# Side-chain replacements in a minibinder against a Listeria MmcQ/YjbR protein

The starting design is an 86-residue helical minibinder that sits against an MmcQ/YjbR family DNA-binding protein from Listeria, mainly through its fourth helix.

Target sequence: MSEAFAWIRKEISELPGVEYSFKEEWQADRYHVLDQLMVMRGTDNEGCQILTLKCDAEKSEQLRAENPAIVPGYYMNKRVWISVLLEQESNQTLIIALIQHAYTEAKNKLPKYKQAQLETFD

Starting binder sequence: QKSLKEILEEGKEEHEDDEENGGDDDAVKILFKDFIKEVIKALKKFGFEDSEDIEQLYSIQKGVDDDDDELIFAFFKIVERIIKKQ

Co-folded model of the target and the binder:
């Protein structure tokens, strides 16, 4: 993985309850908050470096309309997943905000008792 | 007379176009289940009923109601792999 994108893994892994795994069959980095997938990192079928993140449907539509580097989620439910074309979008503040948003969206899918457990990870 | 590759490429494109029409997650699951059935049927038609690919598709089909976003990803990677073999 290029050093240019190494900060992304660090940013995701600092979130409470996030676990990293690598799926060799698909060459994909995966990040779950407990049992909920929030982010995938890899390449699309054309070899472009992408970051695929869970995203609220209204926010997804807004982001995709405003930023050509944000496209429907690669091989995911395109209503609630986006992909950032990392070679076209390098704004760290934006990417960090999207990572935090994906964490919130995935966390909100957890049962409430698991959500409460995440508050104790500090 | 469509080849296996053409059937899979057309189905993949059709499914990708449906993202804006469903409106909710239940509609997406129904379309996804239908697409899995179409891929399995095509594999059987072209003589691949004993392949590892069809076994993995059966496994995904059984798990689709578990709201596992990774199953959608895994399914499309399998379709991509089958297309490349053609």
């Amino acid at each position: 993985m290029s050093e240019a994108f190494a900060w992304i893994r660090k940013e995701i892994s600092e979130l409470p309850g996030v676990e990293y795994s690598f799926k060799e069959e698909w060459q994909a980095d995966r990040y779950h908050v407990l049992d909920q997938l929030m982010v995938m990192r890899g390449t699309d079928n054309e070899g472009c470096q992408i970051l695929t993140l869970k995203c609220d449907a209204e926010k997804s539509e807004q982001l995709r309309a405003e930023n050509p580097a944000i496209v429907p989620g690669y091989y995911m439910n395109k209503r609630v997943w986006i992909s950032v074309l990392l070679e076209q979008e390098s704004n760290q503040t934006l990417i960090i905000a999207l990572i935090q948003h994906a964490y919130t969206e995935a966390k909100n899918k957890l049962p409430k008792y698991k959500q409460a457990q995440l508050e104790t990870f500090d | 007379q469509k080849s296996l590759k053409e059937i899979l490429e057309e189905g993949k494109e059709e499914h990708e176009d449906d993202e804006e029409n469903g409106g909710d997650d239940d509609a997406v699951k129904i379309l996804f289940k239908d697409f899995i059935k179409e891929v399995i049927k095509a594999l059987k038609k072209f003589g691949f009923e004993d392949s590892e690919d069809i076994e993995q598709l059966y496994s995904i089909q059984k798990g689709v109601d578990d709201d596992d976003d990774e199953l959608i990803f895994a399914f499309f990677k399998i379709v991509e792999r089958i297309i490349k073999k053609q």

On that helix, binder Phe73 packs against target Trp26, Met40, Tyr74, Tyr75 and Met76, and forms a backbone hydrogen bond with Tyr75. Binder Lys12, Phe76, Lys77 and Glu80 also contact target Tyr75, which lies in a loop. Binder Asp67, Asp69 and Glu70 form salt bridges with target Lys109, Lys54 and Arg30, respectively.

All structures and effects on binding are computed, resting on a prediction model's assessment of the interface rather than on measurement. Each candidate is made from, and compared with, the best design so far, called the parent.

## 1. p.Lys77Ala

This replacement is expected to reduce affinity sharply. In the parent, binder Lys77 on helix 4 lies against target Trp26 and Tyr75 and hydrogen-bonds to Tyr74. The candidate has no reliable predicted placement, plausibly because a methyl group cannot cover aromatic rings as lysine's long chain does.

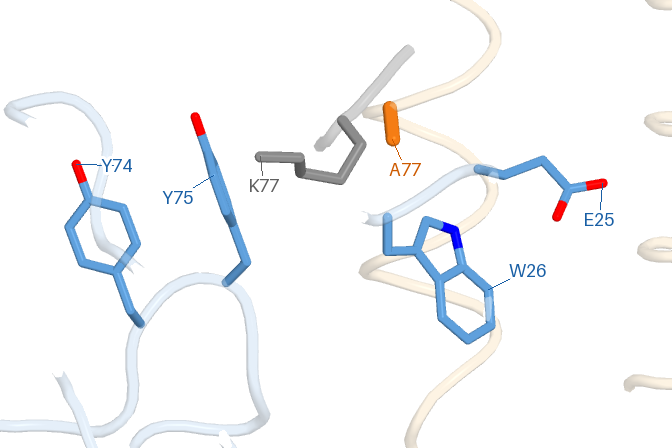
Binder p.Lys77Ala near target Glu25, Trp26, Tyr74 and Tyr75, with the old side chain gray, the new one orange and target residues blue. Each close-up shows one of several predicted models, with close polar atoms joined by dashes; a bond that most other predictions lack is treated as absent in the text.

## 2. p.Lys77Glu

A large loss of affinity is expected here too, and the binding mode again becomes uncertain. Glutamate retains some of lysine's length but reverses its charge. An acid is probably a poor partner for the target's aromatic rings and may be repelled by nearby target Glu25. Lys77 stays in the binder.

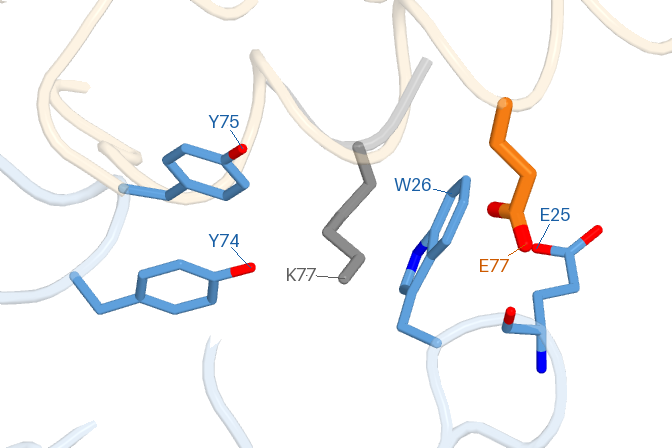
Binder p.Lys77Glu, laid onto the parent's pose, beside target Glu25, Trp26, Tyr74 and Tyr75.

## 3. p.Glu70Asp

Shortening this helix 4 acid is expected to reduce affinity greatly. Binder Glu70 reaches the target's strands, where it pairs with Arg30, hydrogen-bonds to His32 and rests on Leu37. Aspartate keeps the charge, yet the candidate cannot be placed with confidence, which suggests that reach matters as well. The parent is unchanged.

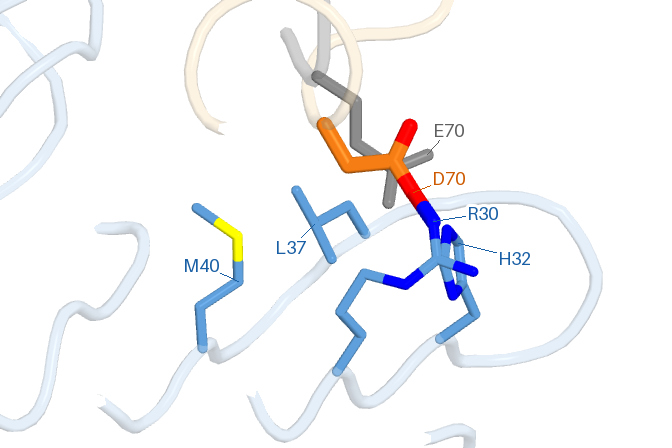
Binder p.Glu70Asp with target Arg30, His32, Leu37 and Met40.

## 4. p.Asp25Glu + p.Phe76Val

Together these replacements are expected to reduce affinity severely. In the parent, binder Asp25 on helix 2 hydrogen-bonds to target Asn77, and binder Phe76 on helix 4 packs against target Tyr75. No dependable pose emerges for the candidate. The longer acid may miss its partner, or the small, branched valine may leave Tyr75 uncovered, but the effects cannot be separated. Neither is kept.

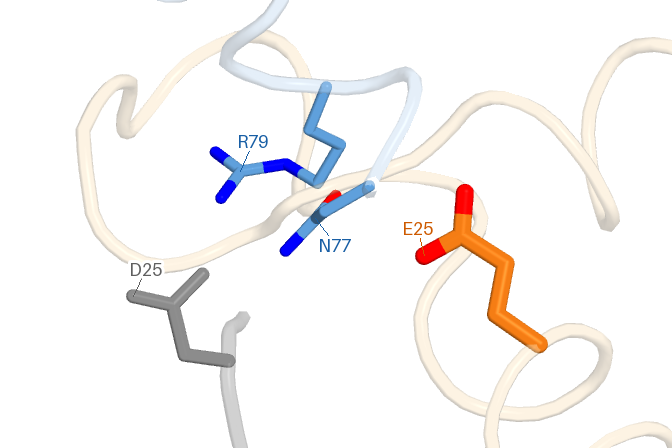
Binder p.Asp25Glu, superimposed on the parent's pose, near target Asn77 and Arg79.

## 5. p.Gly22Ala + p.Gly23Ser

This pair is expected to enhance affinity. Both positions lie in the binder loop after helix 1, where Gly22 has no consistent contact and Gly23 makes a backbone hydrogen bond to target Arg79. The new residues only graze Arg79. However, binder Glu19 gains a hydrogen bond to the backbone of target Lys78, and binder Val28 now packs against Arg79.

Removing glycines may restrain the loop and position its neighbors, although neither replacement can be credited alone. The candidate becomes the parent.

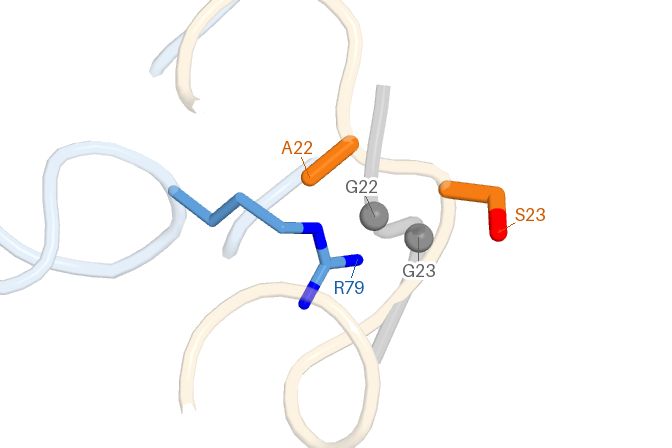
Binder p.Gly22Ala + p.Gly23Ser beside target Arg79.

## 6. p.Glu80Asp

Affinity is expected to fall with this replacement. In the current parent, binder Glu80 on helix 4 only brushes target Asn45, Tyr74 and Tyr75, whereas Asp80 hydrogen-bonds to Asn45 and Tyr75. Elsewhere, binder Glu16 gains packing on target Lys78, but binder Lys12 loses its hold on Tyr75 and binder Asp67 its salt bridge to target Lys109. Those losses appear to outweigh the new bonds, and Glu80 remains.

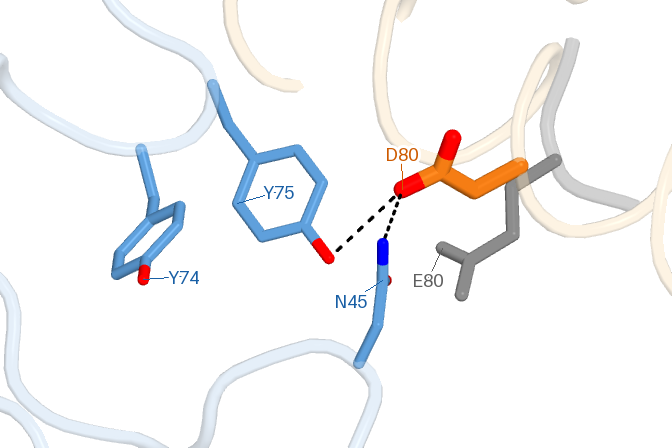
Binder p.Glu80Asp with target Asn45, Tyr74 and Tyr75.

## 7. p.Glu19Asp + p.Glu70Ser

The combination is expected to reduce affinity. On binder helix 1, Asp19 gives up glutamate's packing and backbone hydrogen bond with target Lys78. Binder Ser70 loses the bonds to target Arg30 and His32 and scarcely reaches Leu37.

New salt bridges join binder Glu20 to target Arg64 and binder Asp25 to target Lys109, while binder Asp67 loses Lys109. This rearrangement does not seem to compensate. Either shortened side chain could be responsible, and both are discarded.

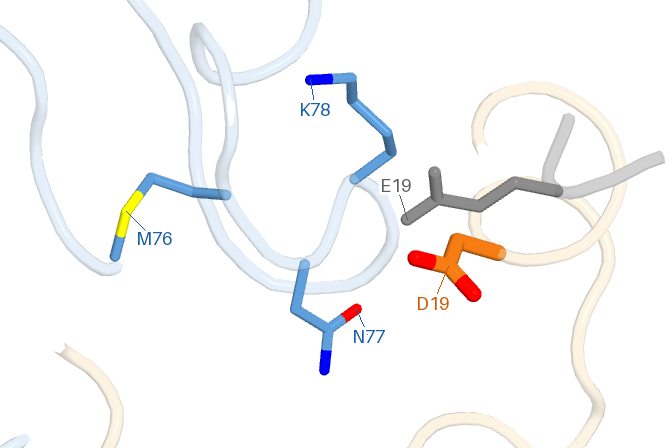
Binder p.Glu19Asp near target Met76, Asn77 and Lys78.

## 8. p.Phe76Met

Methionine at binder position 76 is expected to enhance affinity. Like phenylalanine, it packs against target Tyr75, so the differences lie elsewhere. Binder Glu70 and Ala74 gain packing on target Trp26, and binder Glu16 on target Lys78. Hydrogen bonds from binder Glu19 to the target Lys78 backbone and from binder Asp69 to target Trp81 disappear.

A flexible nonpolar chain may let helix 4 settle closer to Trp26 than a rigid ring allows. The replacement is carried forward.

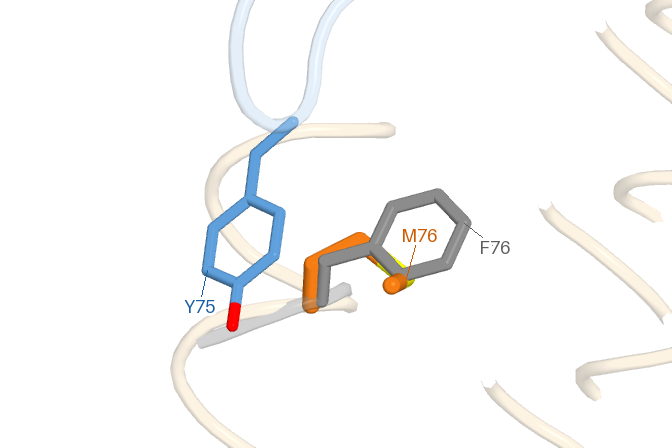
Binder p.Phe76Met against target Tyr75.

## 9. p.Glu19Asn

The candidate is expected to bind more tightly than its parent. Binder Glu19 now only packs against target Lys78. Asn19 keeps that contact and adds hydrogen bonds to the backbone of target Met76 and Lys78, while binder Glu16 gains packing on target Tyr75.

An amide can both donate and accept hydrogen bonds, which probably suits an exposed loop backbone better than a carboxylate that only accepts. This candidate is the new parent.

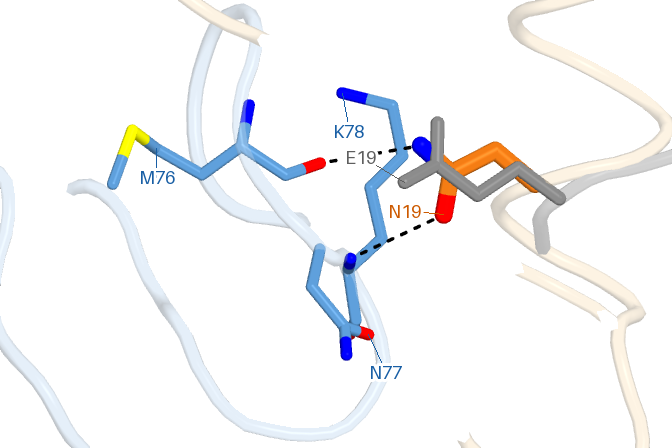
Binder p.Glu19Asn alongside target Met76, Asn77 and Lys78.

## 10. p.Glu20Pro + p.Glu80Asn

A steep drop in affinity is expected for this pair. In the parent, binder Glu20 on helix 1 rests on target Pro72, and binder Glu80 both packs against and hydrogen-bonds to target Tyr75. The candidate's position on the target is unresolved. Proline may distort the helix, and asparagine is shorter than glutamate and uncharged, but their contributions are unknown. Neither is adopted.

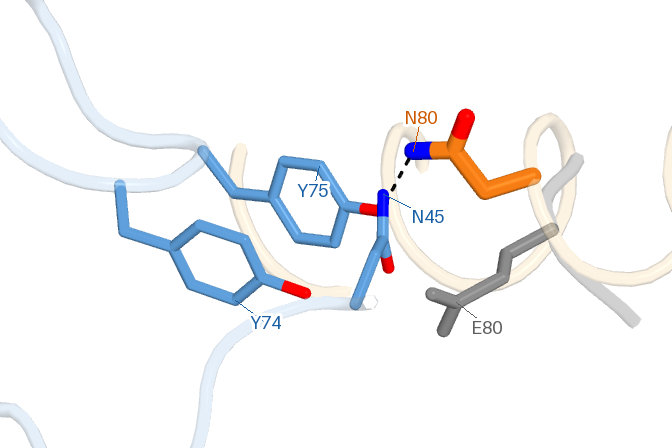
Binder p.Glu80Asn with target Asn45, Tyr74 and Tyr75.

## 11. p.Lys77Ala

Made in the current parent, this replacement is again expected to reduce affinity sharply. This time the contacts can be compared. Binder Ala77 still touches target Trp26 but no longer reaches Tyr75, and binder Lys12 and Glu16 also lose Tyr75. Lysine therefore seems to help hold the tyrosine where helix 1 can meet it, and it is retained.

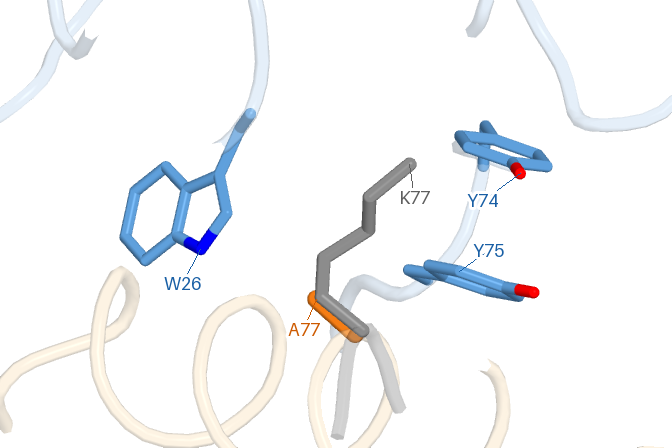
Binder p.Lys77Ala beside target Trp26, Tyr74 and Tyr75.

## 12. p.Ile72Glu

Expected affinity is essentially unchanged. Binder Ile72 on helix 4 packs against target Asn77, whereas Glu72 makes only glancing contact with target Tyr75, Met76 and Asn77. Binder Asn19 also loses its hydrogen bond to the target Met76 backbone. The tolerance of an acid suggests that isoleucine contributes little here. With no gain, the parent stands.

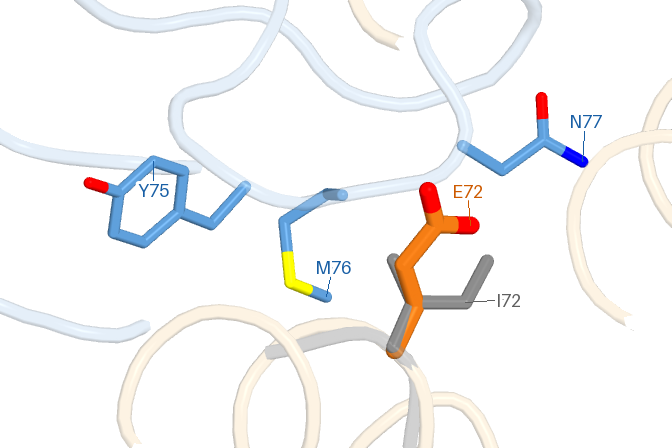
Binder p.Ile72Glu near target Tyr75, Met76 and Asn77.

## 13. p.Glu20Ile + p.Met76Leu

These replacements are expected to reduce affinity. Binder Ile20 keeps the contact with target Pro72 and adds Lys78, and binder Leu76 still packs against target Tyr75. However, binder Glu16 loses Tyr75 and binder Glu70 loses target Trp26. Branched leucine may fit less readily than methionine, though Ile20 could equally cause the shift. The pair is dropped.

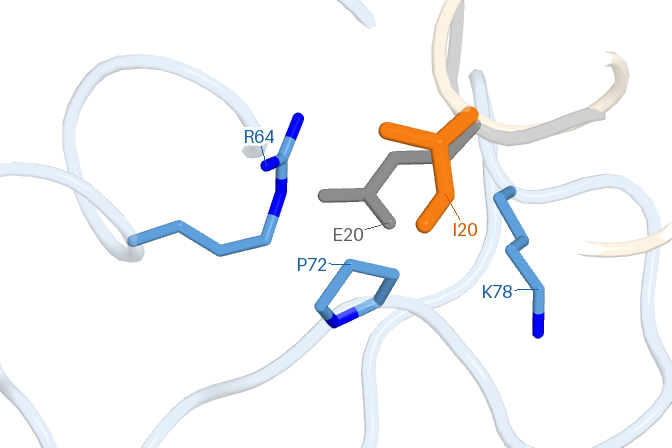
Binder p.Glu20Ile with target Arg64, Pro72 and Lys78.

## 14. p.Glu70His

Histidine at binder position 70 is expected to reduce affinity greatly. Glutamate packs against target Trp26 and Leu37 and forms a salt bridge with Arg30, while histidine barely meets any of them. Read alongside the aspartate candidate, this suggests that the site needs both negative charge and sufficient length. Glu70 is kept.

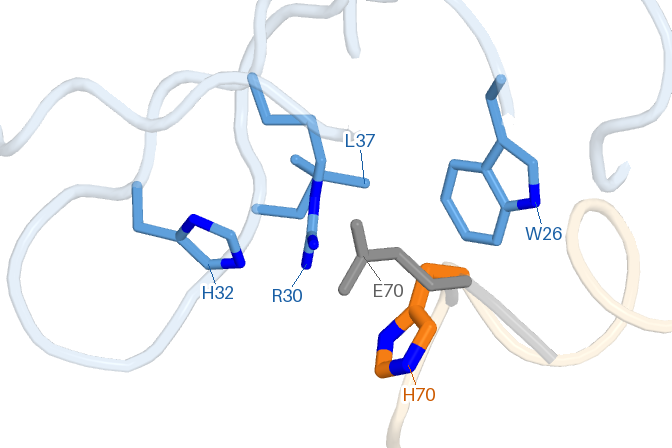
Binder p.Glu70His among target Trp26, Arg30, His32 and Leu37.

## 15. p.Ser23Thr

No appreciable change in affinity is expected. Serine and threonine in this binder loop both make only marginal contact with target Arg79, so the added methyl group apparently finds nothing to engage. The parent keeps serine.

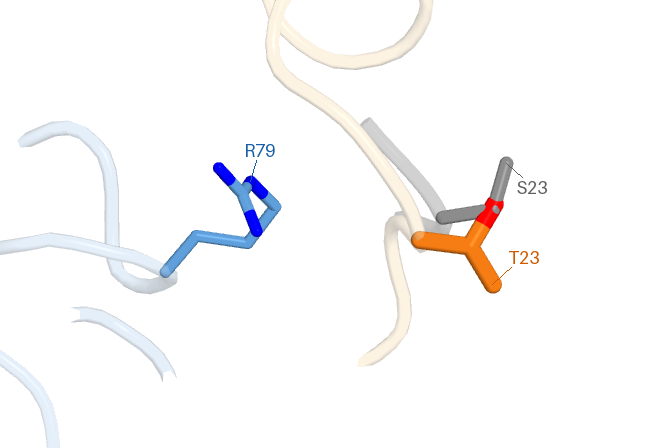
Binder p.Ser23Thr beside target Arg79.

## 16. p.Met76Gln

This replacement is expected to weaken binding. Binder Gln76 still packs against target Tyr75, but binder Lys12 and Glu16 lose their contacts with that residue. Binder Asn19 gains contact with target Asn77, and binder Glu20 pairs with target Arg64. Glutamine resembles methionine in length and flexibility, so its polar tip may be what unsettles the cluster around the tyrosine. Methionine stays.

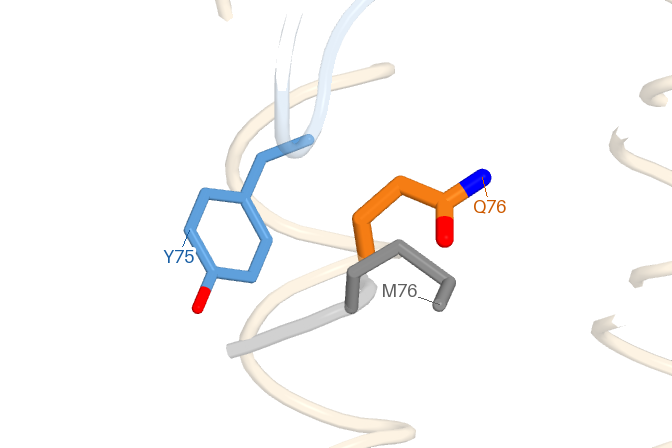
Binder p.Met76Gln against target Tyr75.

## 17. p.Asp69Ser + p.Glu80Asp

Much lower affinity is expected for this combination. In the loop before helix 4, binder Ser69 stays against target Trp81 and hydrogen-bonds to it, but forfeits the salt bridge with target Lys54. Binder Asp80 keeps target Tyr75 and adds a hydrogen bond to Asn45.

Elsewhere, binder Glu70 gains packing on target Arg30, binder Glu20 leaves target Pro72, and binder Phe73 loses its backbone bond to Tyr75. Asp80 alone was unfavorable in an earlier parent, so the lost salt bridge need not explain the whole decline. Neither replacement is kept.

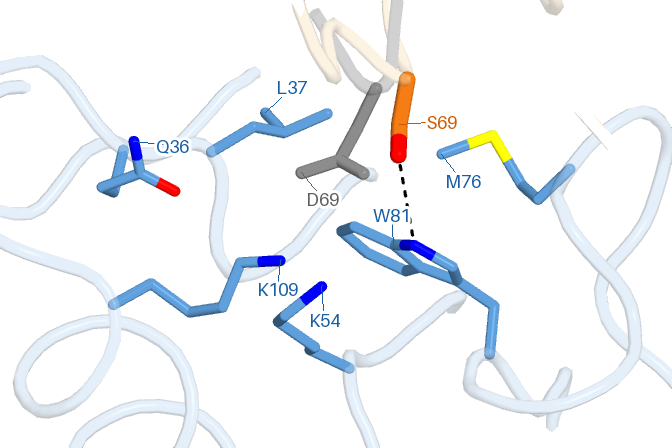
Binder p.Asp69Ser with target Gln36, Leu37, Lys54, Met76, Trp81 and Lys109.

## 18. p.Ile72Leu

Leucine at binder position 72 is expected to enhance affinity. Isoleucine packs against target Asn77, whereas leucine packs against target Tyr75 and Met76. Moving the branch one carbon outward appears to direct the nonpolar surface toward more suitable partners, which glutamate only skimmed. The replacement is carried forward.

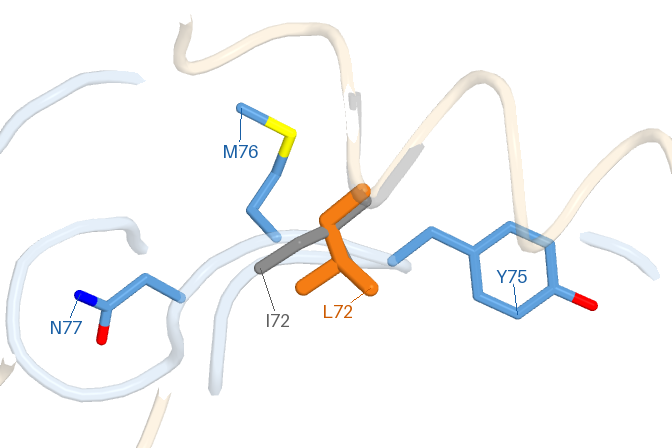
Binder p.Ile72Leu beside target Tyr75, Met76 and Asn77.

## The final design

The best design is candidate 18, which carries p.Glu19Asn + p.Gly22Ala + p.Gly23Ser + p.Ile72Leu + p.Phe76Met. Its interface is confidently predicted, and it is expected to bind far more tightly than the starting design.

Final binder sequence: QKSLKEILEEGKEEHEDDNENASDDDAVKILFKDFIKEVIKALKKFGFEDSEDIEQLYSIQKGVDDDDDELLFAFMKIVERIIKKQ

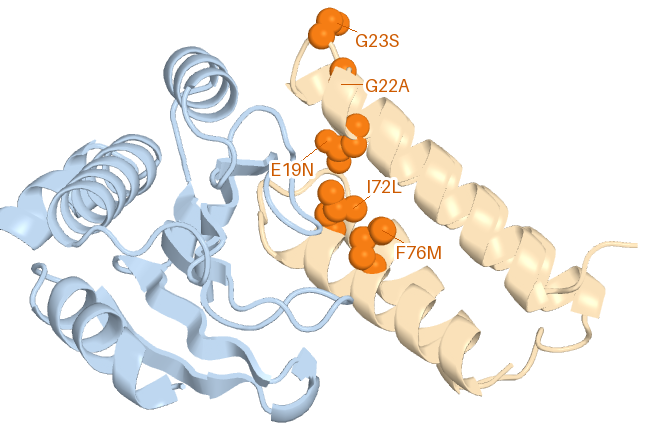
The final complex, with the target pale blue, the binder pale orange and side chains that differ from the start as orange spheres.

## What the target wants from a binder

The predictions favor a binder that surrounds target Tyr75 and covers Trp26. Binder Phe73, which was never varied, sits at the center. Around it, the preferred side chains are leucine at 72, flexible nonpolar methionine at 76 and long, positive lysine at 77, with binder Lys12, Glu16 and Glu80 completing the enclosure of Tyr75.

Toward the edges, the predictions favor a full-length glutamate at binder position 70 for target Arg30 and an amide at 19 for the target's loop backbone. Alanine and serine are preferred, as a pair, to the glycines at 22 and 23. Binder Asp67 and Asp69 retain salt bridges to target Lys109 and Lys54, although neither was tested alone.

The predictions disfavor truncating or reversing the charge of binder Lys77, shortening Glu70 or Glu80, and placing histidine at 70 or glutamine at 76. A new peripheral hydrogen bond or salt bridge is not expected to help when it comes at the cost of established contacts around target Tyr75.